# Substitutions in a helical minibinder against the ENAH WH1 domain

The starting design is a 73-residue minibinder that lays two helices against the WH1 domain of human protein enabled homolog (ENAH).

Target sequence: MSEQSICQARAAVMVYDDANKKWVPAGGSTGFSRVHIYHHTGNNTFRVVGRKIQDHQVVINCAIPKGLKYNQATQTFHQWRDARQVYGLNFGSKEDANVFASAMMHALEVL

Starting design: QLTEEEKELLQIMRDDLAELQEQIAEAKREEREGEGGSKEERRRKREEIERQYRQFKELFKYMIRKMRRENRQ

The two are predicted to dock like this:
């Protein structure tokens, strides 16, 4: 049983460095990534996976737990947290942001 | 100089900063006029938006510096 992408969006991926109280680009570079939500249909789990468009480095790979609080801080900057990190996505467009947010809400609804 | 992709991202981030500034102005208006919940809830909302703005502004400055450094030979 394999994972299926339920959306993809272009975004710069950020993580919050809590020790220094600042956002930094995930994976150490400033460019856009292609970010997916993958659905594992066998066990009904979801995760966010993003790869840099330029070099394909995986810069985000985090589970979406039931009850995740997804914060749309602006129309194009969305954020959430898990036990380890705070993640931010700076979407390339409002359309990408809407596509991703809709898929996230769907995942959270069916978890 | 910056690539077209980098200019695109920076413009999106500038728009995000402007949107957060608008949210701060609205939160301050709500506090002055007593709208949107208890006094403490209004204060917490404003403070949280201001914190988000400061953090995002520092990210924006960092991104500009990093992009410029990466584009120099």
């Amino acid at each position: 049983m394999s994972e299926q992408s339920i959306c993809q969006a272009r975004a710069a991926v950020m993580v919050y460095d809590d020790a220094n109280k600042k956002w930094v680009p995930a994976g150490g570079s400033t460019g856009f990534s292609r970010v997916h939500i993958y659905h594992h249909t066998g066990n009904n789990t979801f995760r966010v996976v993003g790869r840099k468009i330029q070099d394909h480095q995986v810069v985000i790979n985090c589970a979406i737990p039931k009850g995740l609080k997804y914060n749309q801080a602006t129309q194009t900057f969305h954020q959430w947290r898990d036990a380890r990190q705070v993640y931010g996505l700076n979407f390339g467009s409002k359309e990408d942001a809407n596509v991703f947010a809709s898929a996230m809400m769907h995942a959270l609804e069916v978890l | 100089q910056l690539t077209e992709e980098e200019k695109e991202l920076l413009q999106i981030m500038r728009d995000d900063l402007a949107e957060l500034q608008e949210q701060i102005a609205e939160a301050k208006r709500e506090e002055r006029e007593g709208e949107g919940g208890s006094k403490e809830e209004r204060r917490r909302k404003r403070e949280e938006i201001e914190r988000q703005y400061r953090q995002f502004k520092e990210l924006f400055k960092y991104m500009i510096r990093k992009m410029r450094r990466e584009n120099r030979q």

On helix 1, binder E5 and L9 lie against target F32, E8 forms a salt bridge with target R10, and D16, E19, L20 and Q23 meet the target loop from A73 to T76. On helix 2, binder Q55, F56 and L59 cover the target aromatics Y16, F77 and W23, while Y62, M63, K66, M67 and E70 gather around target P25 and T30.

The effects on binding described here are plausible, but they and the structures are predictions, not measurements. Each variant is compared with its parent, the best design up to that point.

## 1. K66L

Binder K66 rests against target P25 and T30 and hydrogen-bonds to the backbone of target G28. The predicted effect of leucine is neutral, and the parent stays. The binder adopts a different pose, with L66 against target G31 and F32, so new nonpolar contact may offset what is lost.

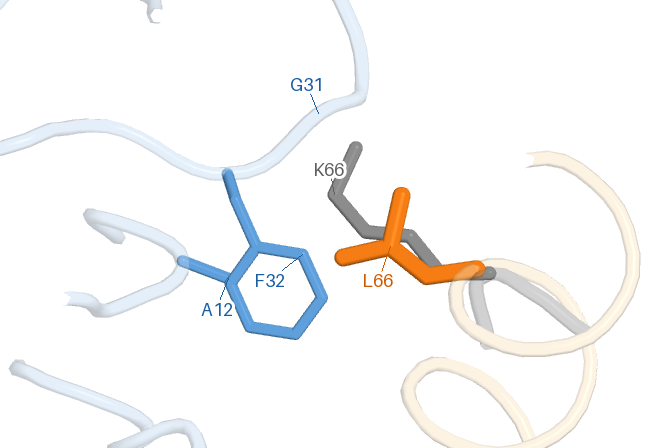
K66L near target A12, G31 and F32, with the parent overlaid on the new pose (old side chain gray, new one orange, target residues blue). Only one of the repeated predictions is pictured each time, with dashes for its possible hydrogen bonds; only those that persist from model to model count as bonds in the text.

## 2. E70Q

Near the end of helix 2, binder E70 hydrogen-bonds to target T30. Glutamine is computed to be favorable, and this variant becomes the parent. Q70 keeps the bond without the charge, while binder Q52 loses its hydrogen bond to target Q79. These contacts do not explain the gain.

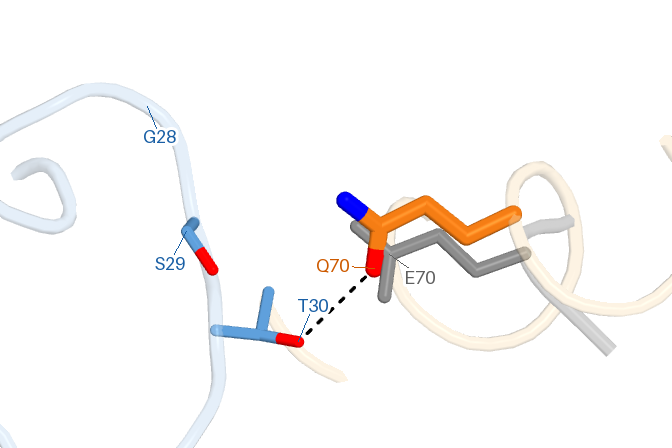
E70Q beside target G28, S29 and T30.

## 3. Q55W and M67L

Binder Q55 lies against target Y16 and hydrogen-bonds to it, and binder M67 touches target T30. The predicted effect of the pair is strongly negative. No reliable pose emerges. Tryptophan may be too bulky to replace the glutamine, but the two substitutions cannot be judged separately.

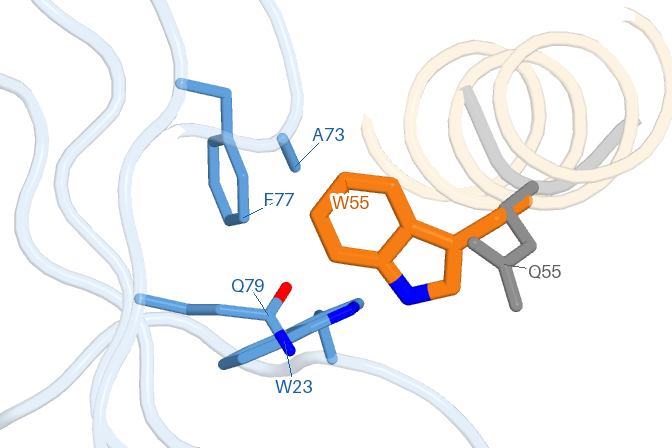
Q55W with target W23, A73, F77 and Q79, the parent overlaid on the new pose.

## 4. I12T and Q55N

Binder I12 touches target F32 and G92, while binder Q55 bonds to target Y16. Together the substitutions are computed to be highly unfavorable, and the binder's placement becomes uncertain. Threonine offers less nonpolar surface and asparagine has a shorter reach, either of which could weaken the predicted interface.

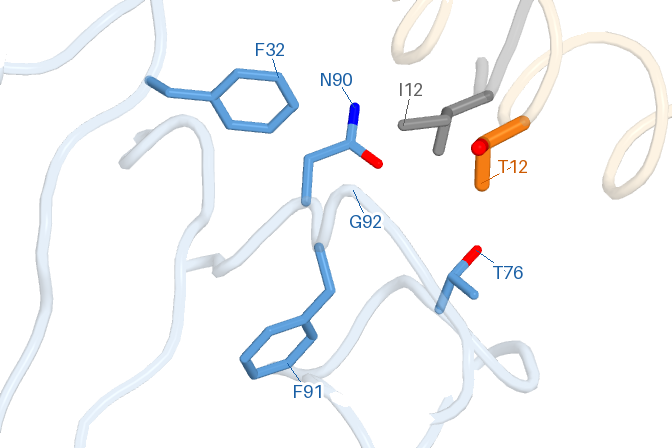
I12T among target F32, T76, N90, F91 and G92.

## 5. D16N and F56N

Binder D16 hydrogen-bonds to target T74, T76 and N90, and binder F56 sits against target F77 and N90. Two asparagines have a large negative predicted effect. Without a dependable pose the cause is unclear, though asparagine at 56 may be too short to reach target F77.

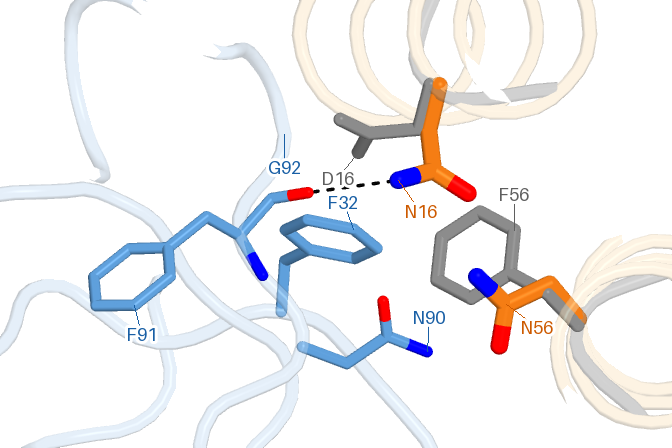
D16N and F56N with target F32, N90, F91 and G92, the parent overlaid on the new pose.

## 6. D16L and M63F

This variant alters binder D16, bonded to target T74, T76 and N90, and binder M63, which touches target M14, P25 and T30. It is computed to be very unfavorable and cannot be placed with confidence. Leucine's side chain cannot form hydrogen bonds, and a rigid ring may fit poorly where flexible methionine lay. Either could be responsible.

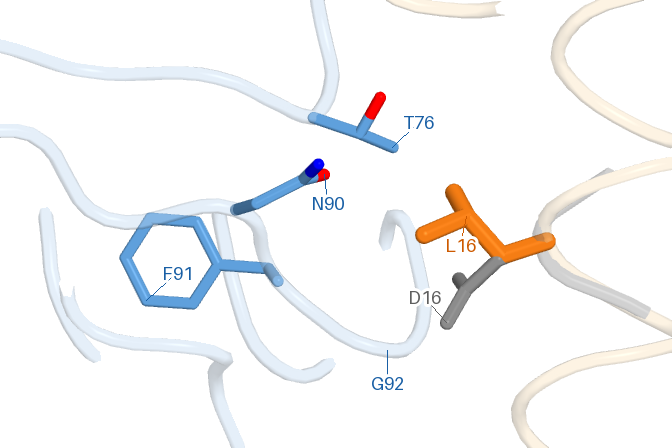
D16L with target T76, N90, F91 and G92, the parent overlaid on the new pose.

## 7. L59S and Q70E

Binder L59 lies against target M14 and W23, and binder Q70, here returned to glutamate, bonds to target T30. The predicted effect is positive, and both substitutions carry forward.

S59 still touches target W23 and adds a hydrogen bond to its backbone, while E70 keeps the bond to target T30. Binder Y62 shifts from target P25 to K22 and V24, and binder F56 loses touch with target N90. The new backbone bond is a plausible source of the gain, since Q70E undoes a favorable change, but L59S is not tested alone.

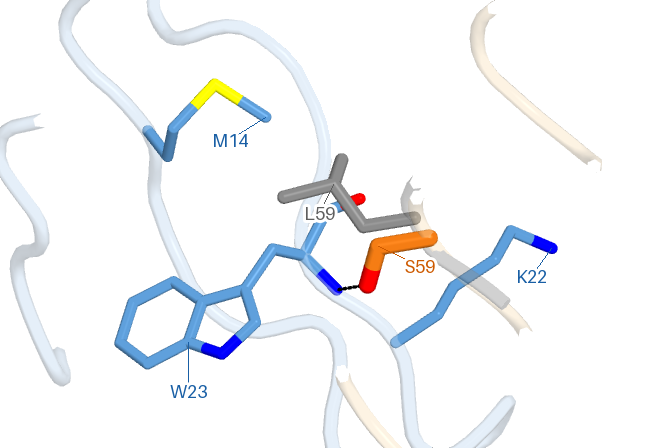
L59S beside target M14, K22 and W23.

## 8. I12N

Binder I12 makes nonpolar contact with target F32 and G92. Asparagine is computed to be slightly unfavorable and is not kept. N12 hydrogen-bonds to the backbone of target F91 and binder E5 gains contact with target G31, but binder D16 loses its bond to target N90. The gains apparently fall just short of repaying that bond and the isoleucine's packing.

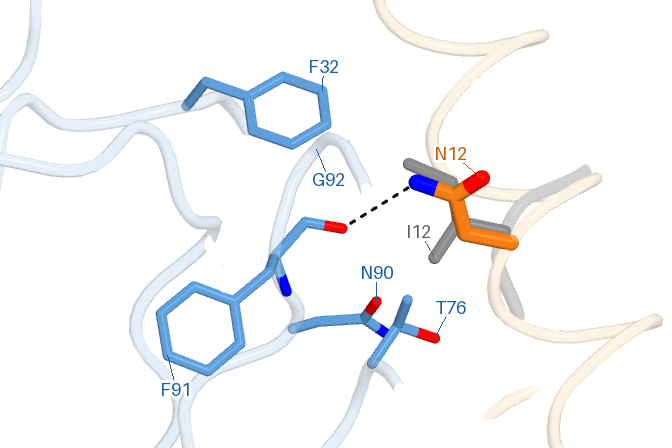
I12N among target F32, T76, N90, F91 and G92.

## 9. Q23K and K66L

Binder Q23 bonds to the backbone of target A73. Binder K66 bonds to that of target G28 and touches target P25, S29 and T30. Replacing both has a strongly negative predicted effect.

The pose changes, leaving K23 without a steady partner and L66 against target G31 and F32. Because K66L alone is neutral, Q23K or the loss of both backbone bonds is the likelier cause, although the parent differs from that of variant 1.

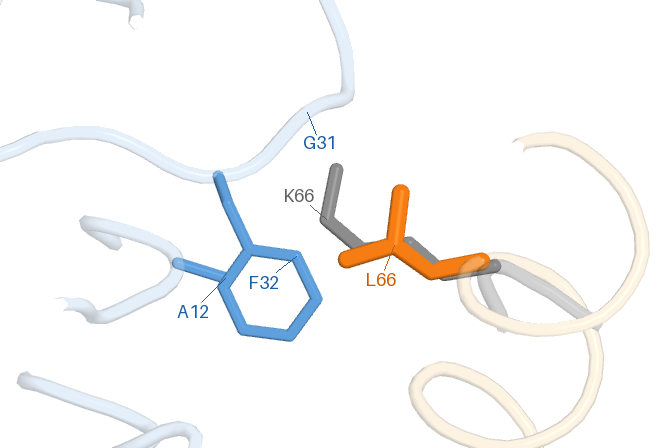
K66L with target A12, G31 and F32, the parent overlaid on the new pose.

## 10. F56Y and K66M

Binder F56 touches target F77, and binder K66 holds target P25 and the loop from G28 to T30. This pair is computed to be highly unfavorable, with no trustworthy pose. Methionine gives up lysine's hydrogen bond, and tyrosine's hydroxyl may crowd the site, but their shares are unknown.

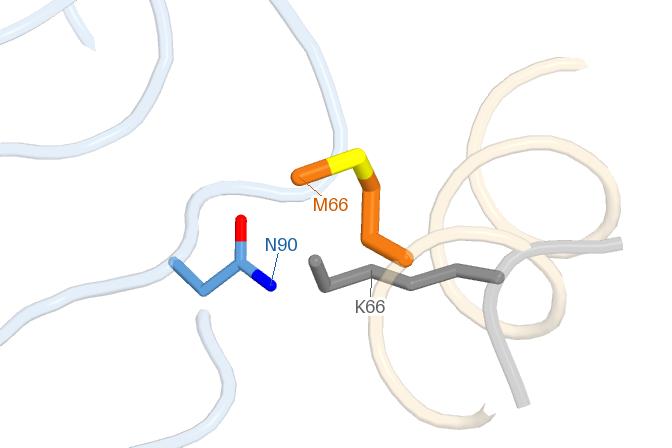
K66M with target N90, the parent overlaid on the new pose.

## 11. E19H

Binder E19 lies along target T74 and Q75 and hydrogen-bonds to the latter's backbone. For histidine, the predicted effect is large and negative. H19 only grazes those residues, binder L20 loses contact with target T74, and binder Q23 loses its bond to target A73. Glutamate therefore seems to hold this stretch of helix 1 against the loop.

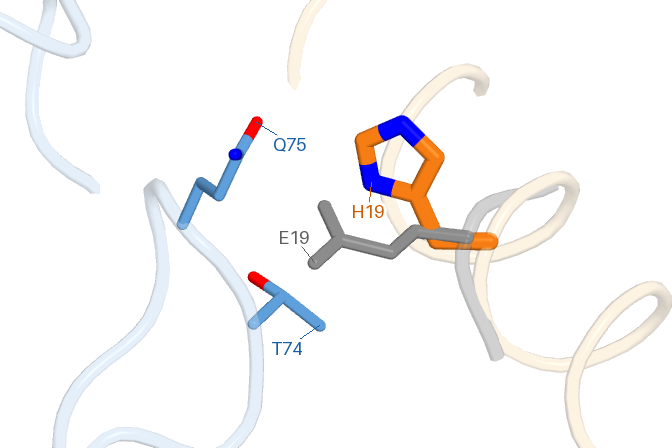
E19H beside target T74 and Q75.

## 12. D16N and F56Q

Binder D16 bonds to target T74, T76 and N90, and binder F56 rests on target F77. The combination is computed to be slightly favorable and becomes the parent.

N16 keeps the same hydrogen-bond partners, and Q56 still touches target F77. Binder Q52 now meets target A73 and regains its bond to target Q79. The contrast with variant 5 suggests that glutamine reaches where asparagine cannot at 56, although the parents also differ at 59 and 70.

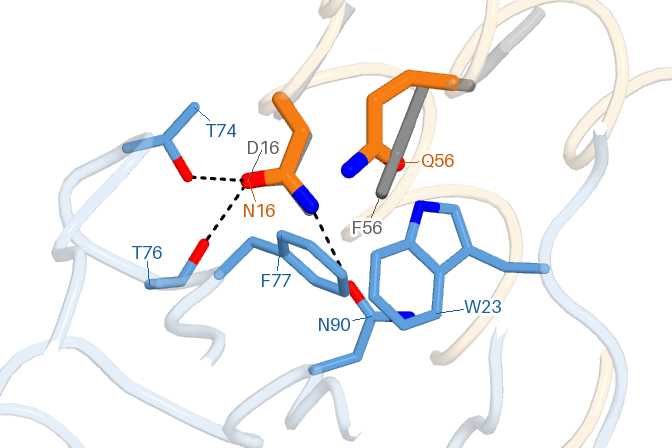
D16N and F56Q with target W23, T74, T76, F77 and N90.

## 13. E8Y and N16A

Binder E8 pairs with target R10 and touches target F32, while binder N16 bonds to target T74, T76 and N90. The predicted effect is strongly negative, and the pose is unresolved. Tyrosine cannot form the salt bridge and alanine cannot supply the hydrogen bonds, so helix 1 probably loses two polar anchors at once.

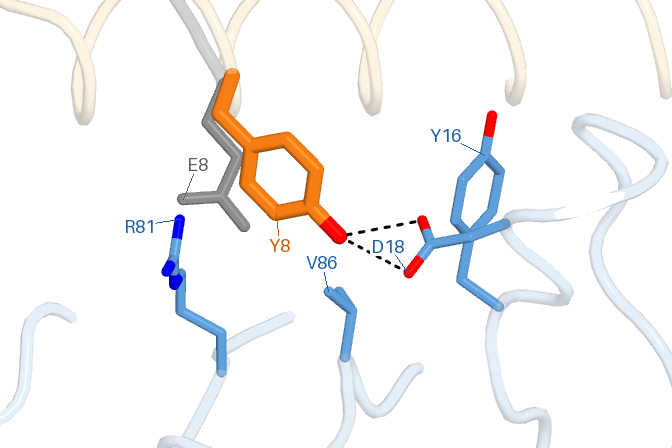
E8Y with target Y16, D18, R81 and V86, the parent overlaid on the new pose.

## 14. I64V

Binder I64, on helix 2, makes no lasting contact with the target. Valine is computed to be about neutral, so the parent stays. V64 makes no lasting contact either, which probably explains why the smaller side chain matters so little.

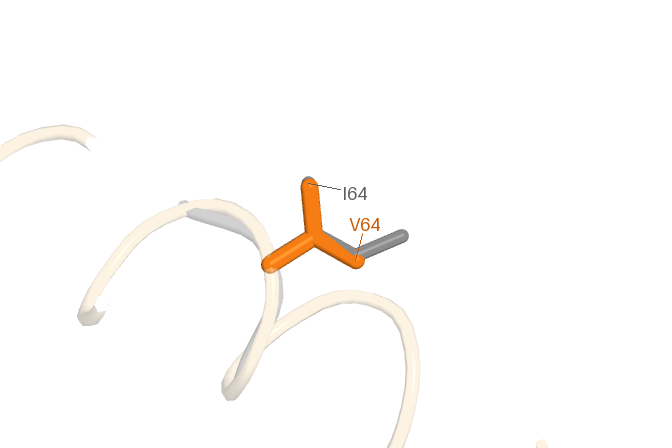
I64V, with no target residue close enough to be drawn.

## What this target wants from a binder

The best design is variant 12, which differs from the start by D16N, F56Q and L59S. Its predicted binding is far better, and its interface is modelled with confidence.

Final design: QLTEEEKELLQIMRDNLAELQEQIAEAKREEREGEGGSKEERRRKREEIERQYRQQKESFKYMIRKMRRENRQ

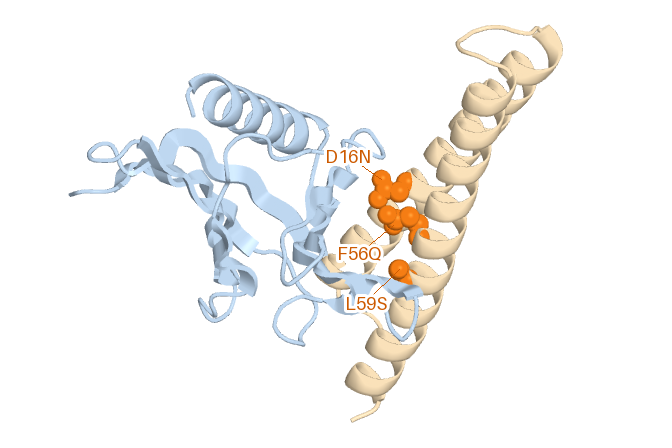
The final complex, with the target pale blue, the binder pale orange and side chains that differ from the start as orange spheres.

On helix 1, the predictions favor nonpolar side chains at binder 9 and 12 against target F32, with glutamate at 8 facing target R10. The target loop from A73 to T76 suits hydrogen-bonding partners: asparagine or aspartate at binder 16, glutamate at 19 and glutamine at 23. Evidence is clearest for 19, where one substitution alone has a large effect.

On helix 2, they favor polar side chains even against aromatics: glutamines at binder 55 and 56 on target Y16 and F77, and serine at 59 bonding to the backbone of target W23. Binder Y62, M63 and K66 complete the interface along the target stretch from K22 to T30.

The predictions argue against histidine at binder 19 and, mildly, asparagine at 12. Paired substitutions also suggest avoiding nonpolar residues at 16, lysine at 23, and tryptophan or asparagine at 55, though none of these is tested alone.